Student: The target is the tail completion protein gp17 from Hyphomicrobiales.

Target sequence: MRALSDALYARMAEDSALTALLGEWQGNPSIITFRPVPDDAERPIILASTTVSDVDRDITNARGRQVVRDIAIYGRADSQFDAVEIAAERVRALFHRRPLTVAGFRVIVVTATGPILAPTDPDETGRIITLTIRMDEQP

Starting minibinder: RRRMLRELLREMARYAGLDEEQVEFFEGLIRDLNAENYDTLMRAFRKMARKNPRFRREYERIMREYGVQ

Structure prediction before any mutation:
């Protein structure tokens, strides 16, 4: 769902407090909403392309959707453990019960859970924030 | 350490355009300062100094004032 990915990117990329904690890729914050993940993106990096579920929640005359998305933050275990933890807490604060503009939808509520530990290689550290987004398709 | 970091935050907020919520985010880290988040804060300030010449001037002044490399 591209409109949602664009909204997640915009909210995160516009926040100077978050992007000060991240690496860069091609002059932009290392926030990647697509695959494959660039090999040359500087860490800490956010990967925000994973949809956990996307289900219809139709009620009355509205086409409702509930989307669950993971936002994963990764960095080097030897030097970026703290930065990744702090970035994950910032991501949670940016989304949990905050307004979100998604083109073509009326967002009802966004909730965030985590951060939880992400599976990583031993030389990496990672945290995952999971967003649950309730929204109605606009006509 | 906290005093220096608060001066850095004030100047970053002034010249990099932080809103109150963003300032409170950094203030919270300073309030709960430890060795690990000090390094994280300093890396964030250095990154912002690279991107913002007006903040960089104040960053360099504050580093000299507190005798930090």

Tutor: None of these binders has been made or tested, so every structure and binding effect here is a prediction.

Student: Is the F25S variant worth pursuing for binding?

Tutor: No, it is predicted to bind far worse. Phe25, in the binder's second helix, rests against the target's Ala17, Leu21, Ile86 and Arg90. With serine, no reliable complex emerges. A small polar side chain probably leaves that largely hydrophobic patch uncovered.

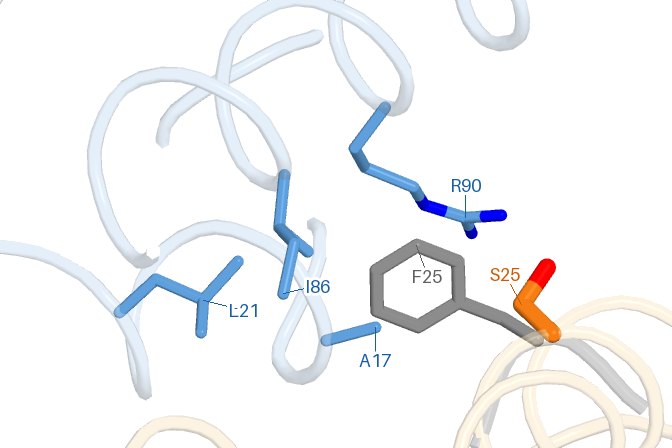
F25S is laid onto the earlier pose near Ala17, Leu21, Ile86 and Arg90, with the old side chain gray, the new one orange and target residues blue. Dashes in these pictures mark polar contacts in a single prediction; some don't hold up in repeat predictions, and the text doesn't count them.

Student: How does L29G alter the interaction with the target?

Tutor: The predicted interaction is greatly diminished. Leu29, one turn along the same helix, leans on the target's Ile86, while the glycine variant has no dependable placement. Glycine removes the side chain and favors helices poorly, so both packing and helix stability may suffer.

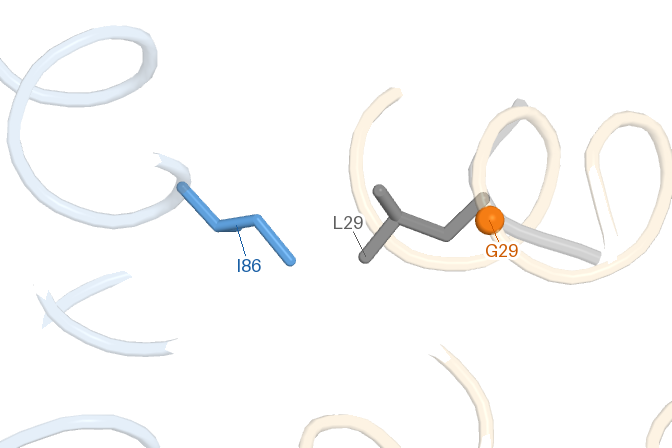
L29G is superimposed on the earlier pose beside the target's Ile86.

Student: Would F25Q bind more weakly than the best design so far, or more strongly?

Tutor: Much more weakly, by prediction, and its position on the target is uncertain. Glutamine has more reach than serine, but its polar amide is presumably a poor substitute for a ring against the target's Leu21 and Ile86.

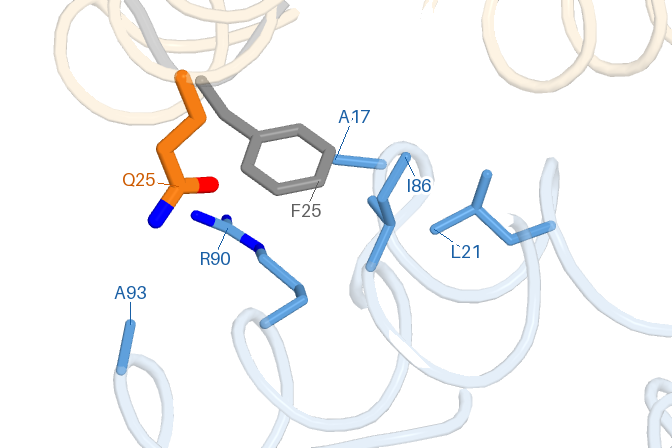
F25Q is overlaid on the earlier pose near the target's Ala17, Leu21, Ile86 and Arg90.

Student: Would you tag K47A as better, worse or a tie?

Tutor: Worse, by a wide predicted margin. Lys47, in the binder's third helix, hydrogen bonds to the target backbone at Thr19 and Leu22, lies against Ala20 and Glu24, and forms a salt bridge with Glu24. Alanine can make none of those polar links, which may be why no convincing complex forms.

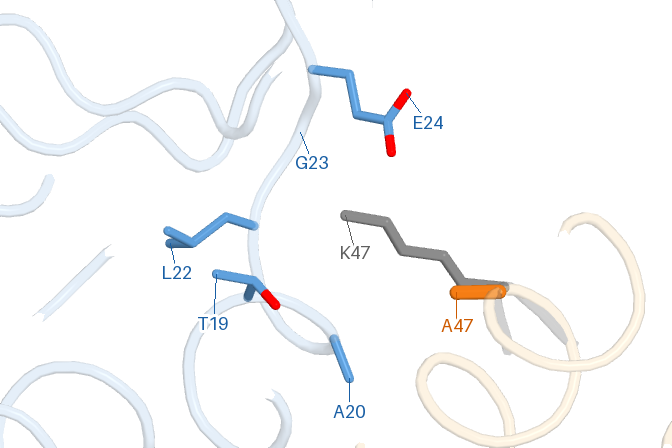
K47A is placed on the earlier pose near the target's Thr19, Ala20, Leu22 and Glu24.

Student: Does L18I reduce the binder's affinity?

Tutor: Yes, predicted affinity decreases. Leucine and isoleucine alike only graze the target's Ser16 from this binder loop. Farther away, however, the binder's Lys47 loses both hydrogen bonds to the target backbone. Isoleucine branches closer to the main chain and might shift the loop, though the local contacts don't explain the loss.

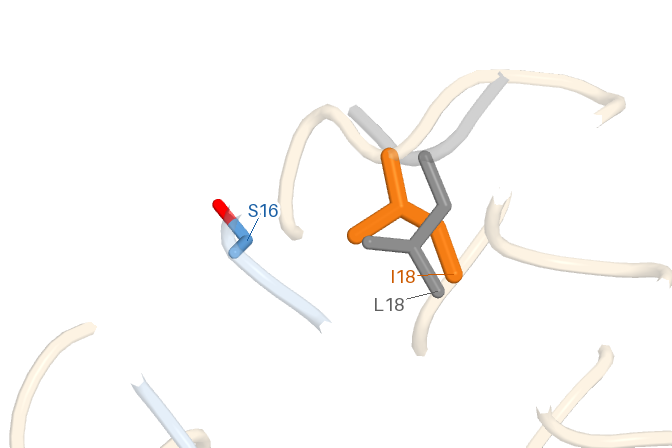
L18I is shown beside the target's Ser16.

Student: Is it true that F25W would leave binding unaffected?

Tutor: No, binding is expected to rise, so this becomes the best design so far. Tryptophan keeps the contact with the target's Arg90 and trades Ala17, Leu21 and Ile86 for Glu89. Its broad ring may suit the long stems of those charged side chains. Considering serine and glutamine too, a large aromatic surface seems to be what matters. The gain comes even though the binder's Glu21 loses its salt bridge to the target's Arg98 and approaches the like-charged Asp15.

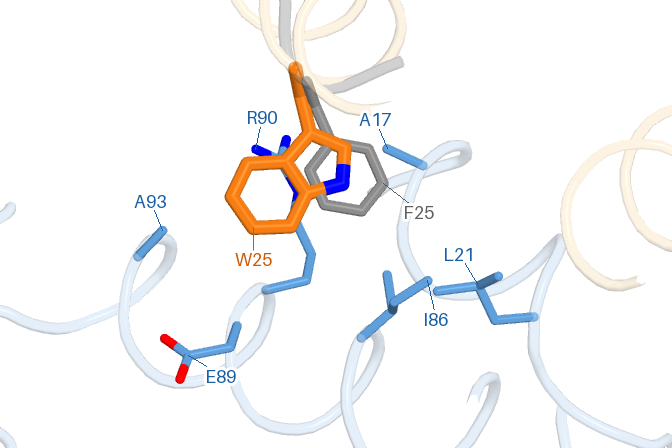
F25W is shown among the target's Ala17, Leu21, Ile86, Glu89 and Arg90.

Student: With Trp25 in place, is F26W worth pursuing?

Tutor: Yes, it is predicted to bind better, and it is carried forward. Phe26, in the second helix, touches the target's Ala17, whereas tryptophan covers both Ala17 and Ala20. The binder's Met48 also gains contact with the target's Ser16. Alanines protrude very little, so they plausibly leave room for a larger ring to settle against the helix.

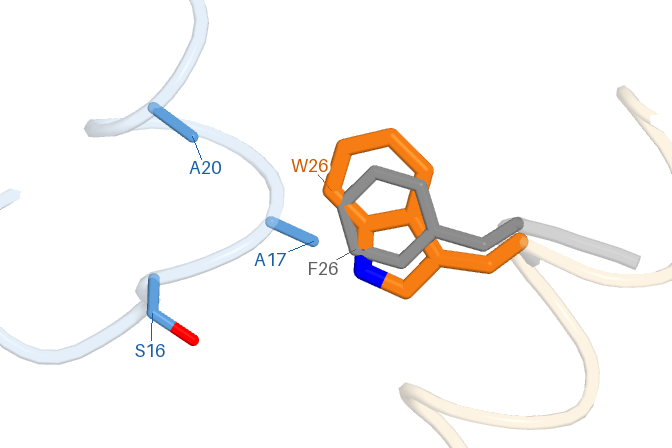
F26W is shown with the target's Ser16, Ala17 and Ala20.

Student: What does A44D do to the interaction?

Tutor: It sharply diminishes the modelled interaction, leaving no trustworthy bound arrangement. Ala44, in the binder's third helix, sits against the target's Ala20. Aspartate probably crowds this close fit and buries a charge that has no partner.

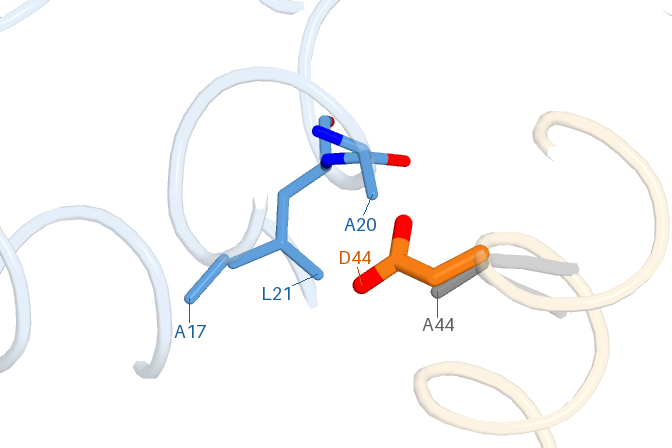
A44D is laid onto the earlier pose near the target's Ala17, Ala20 and Leu21.

Student: Would N37R bind more weakly or more strongly than the best design so far?

Tutor: More strongly, the prediction says, so Arg37 joins the two tryptophans. From the third helix, Asn37 hardly reaches the target's Asp82 and Ile86. Arginine lies against both and makes a salt bridge with Asp82, so its length and charge both seem useful. The binder's Glu36 also loses its unfavorable closeness to that aspartate.

Elsewhere, the binder's Trp26 gains a hydrogen bond to the target's Ala17 backbone, and Leu18 and Gln22 settle against the target's Ser16 and Ala17, although Thr40 and Met48 each give up a contact.

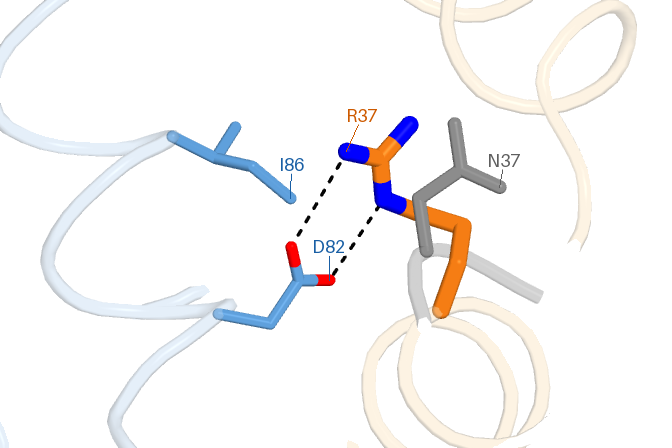
N37R is shown with the target's Asp82 and Ile86.

Student: Is R37Y better, worse or a tie?

Tutor: Far worse, as computed. Tyrosine still touches the target's Asp82 and Ile86, but the salt bridge is gone. The binder's Glu36 again lies near Asp82's negative charge, and Glu36 and Trp26 lose their hydrogen bonds to the target backbone. Covering this spot is apparently no substitute for balancing its charge.

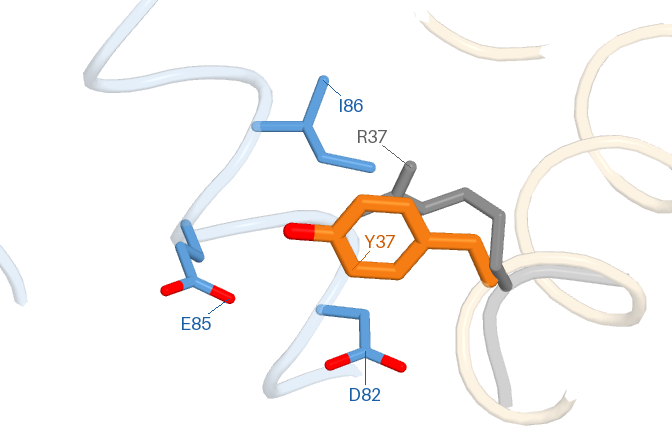
R37Y is shown near the target's Asp82, Glu85 and Ile86.

Student: Does K47L lower affinity?

Tutor: Yes, predicted affinity falls steeply. Leucine only brushes the target's Ala20 and Leu22, losing lysine's backbone hydrogen bonds and its salt bridge to Glu24. The binder's Arg50 pairs with Glu24 instead, but Trp26 loses its hydrogen bond and Met48 leaves the target's Ala20. As with alanine, the likely problem is that nothing at position 47 can bond to the backbone where the target's helix ends.

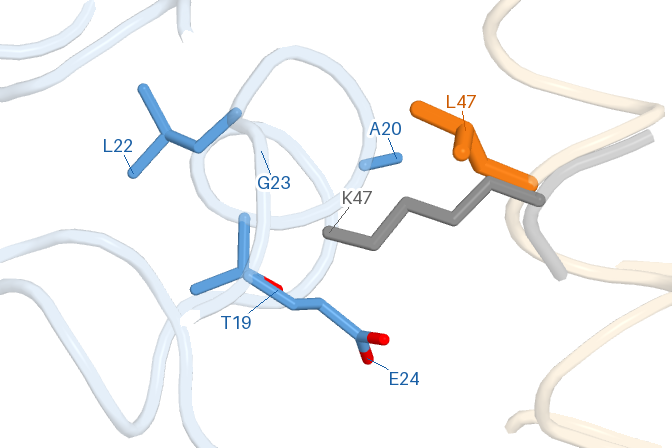
K47L is shown near the target's Thr19, Ala20, Leu22 and Glu24.

Student: Would L29Y leave binding as it is?

Tutor: No, predicted binding drops a great deal. Leucine's contact with the target's Ile86 gives way to a complex that cannot be placed with confidence. Tyrosine may be too bulky or rigid here. Since glycine also fares badly, the position seems to need a medium-sized hydrophobic group.

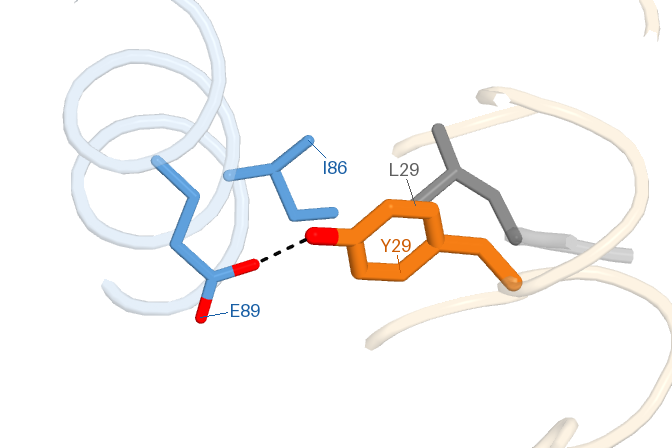
L29Y is overlaid on the earlier pose near the target's Ile86 and Glu89.

Student: Is K51M worth pursuing?

Tutor: Not for binding, which is predicted to be about the same, so lysine stays. Lys51, in the binder's third helix, touches the target's Glu24 and forms a salt bridge with it, while methionine makes only glancing contact. That bridge may be dispensable because the binder's Lys47 already pairs with the same glutamate.

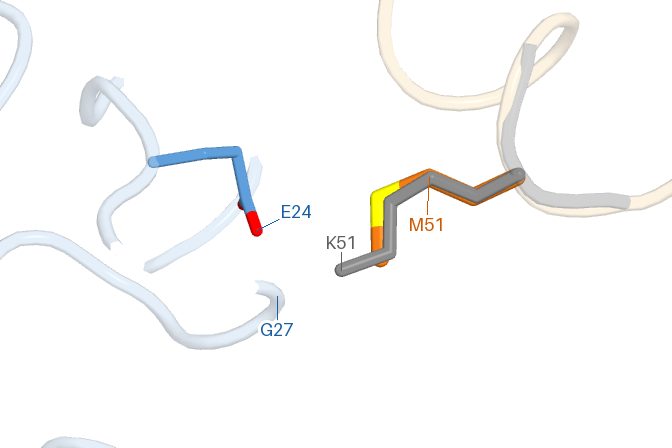
K51M is shown near the target's Glu24 and Gly27.

Student: How does R37H change the interaction?

Tutor: The computed interaction is much diminished, with no credible docking. Histidine is shorter than arginine and mostly uncharged at neutral pH, so it probably cannot touch the target's Ile86 while also pairing with Asp82. Like asparagine and tyrosine, it lacks arginine's combination of reach and positive charge.

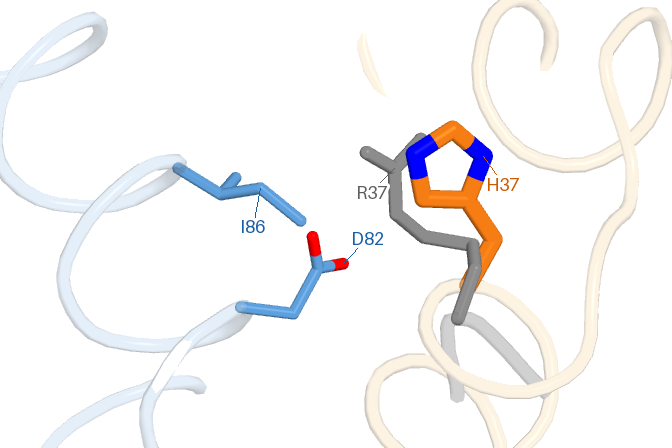
R37H is superimposed on the earlier pose beside the target's Asp82 and Ile86.

Student: Would E21M make binding weaker or stronger?

Tutor: Much weaker, in the prediction. In the best design so far, Glu21 of the second helix lies near the target's negative Asp15 but forms a salt bridge with Arg90. Methionine has neither interaction and rests on the target's Arg98. The binder's Trp26 also loses its hydrogen bond, and Leu18 and Lys51 lose packing. The attraction to Arg90 seems to outweigh any repulsion from Asp15.

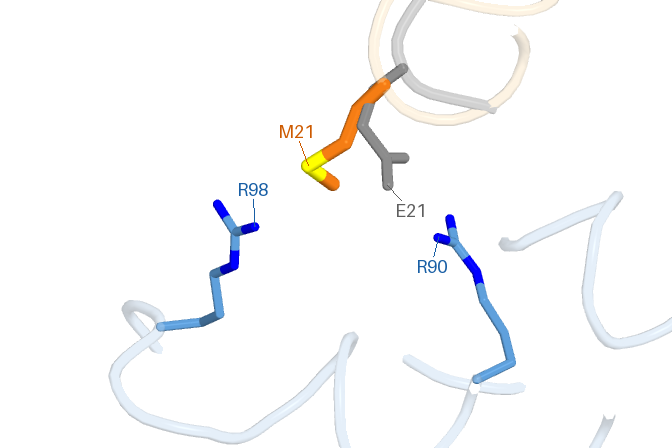
E21M is shown with the target's Arg90 and Arg98.

Student: How would you tag E36L: better, worse or tie?

Tutor: Worse, according to the prediction. Glu36, in the third helix, touches the target's Asp82 and hydrogen bonds to its backbone. Leucine keeps the touch but cannot make the bond. The binder's Arg37 also loses its packing against Asp82, Leu18 its contact with the target's Ser16, and Trp26 its hydrogen bond. Glutamate may help hold the binder in register, even beside another acid.

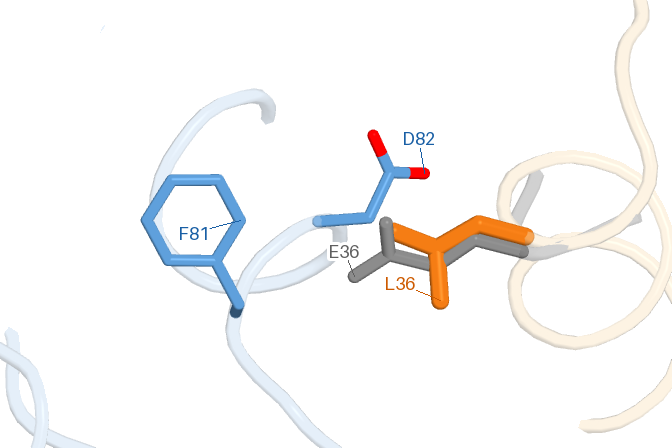
E36L is shown beside the target's Phe81 and Asp82.

Student: Does K47Q reduce affinity?

Tutor: Yes, modelled affinity decreases, though less severely than with alanine or leucine. Glutamine hydrogen bonds to the target backbone at Thr19, Ala20 and Leu22, but gives up lysine's packing and its salt bridge with Glu24. The binder's Trp26 hydrogen bond and Met48 contact with the target's Ala20 go as well. Backbone bonding appears to do part of the job, with lysine's length and charge adding the rest.

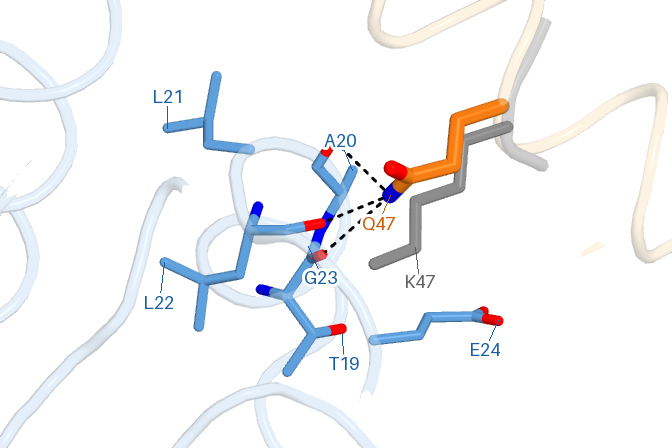
K47Q is shown near the target's Thr19, Ala20, Leu22 and Glu24.

Student: Which design comes out best overall?

Tutor: The one carrying F25W, F26W and N37R. It has a confidently modelled interface and is predicted to bind far better than the starting design.

Final sequence: RRRMLRELLREMARYAGLDEEQVEWWEGLIRDLNAERYDTLMRAFRKMARKNPRFRREYERIMREYGVQ

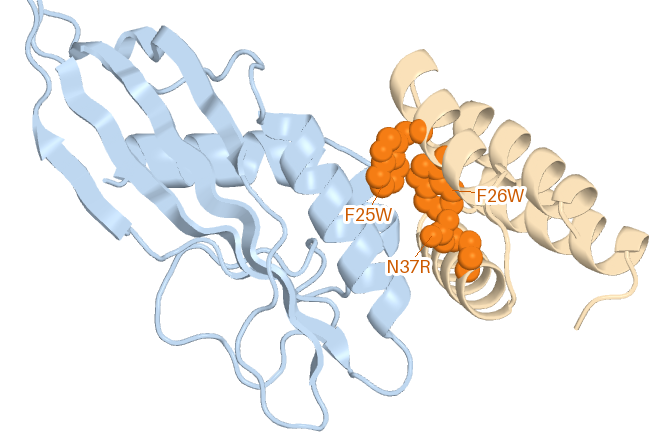
The whole final complex is shown with the target pale blue, the binder pale orange and the side chains that differ from the start as orange spheres.

Student: What does this target want from a binder?

Tutor: On the binder's second helix, the predictions favor large aromatic rings: Trp25 against the target's Glu89 and Arg90, and Trp26 over Ala17 and Ala20. They also favor medium-sized Leu29 against the target's Ile86 and acidic Glu21 near Arg90.

On the third helix, they favor long, positive Arg37 at the target's Asp82, with Glu36 bonding to that residue's backbone. Small Ala44 suits the target's Ala20, and Lys47 serves both the backbone at Thr19 and Leu22 and the charge of Glu24. The charge at binder position 51 looks optional.

The binder replacements to avoid, by these predictions, are serine or glutamine at 25, glycine or tyrosine at 29, aspartate at 44 and isoleucine at 18, along with those that remove the charge at 21, 36, 37 or 47.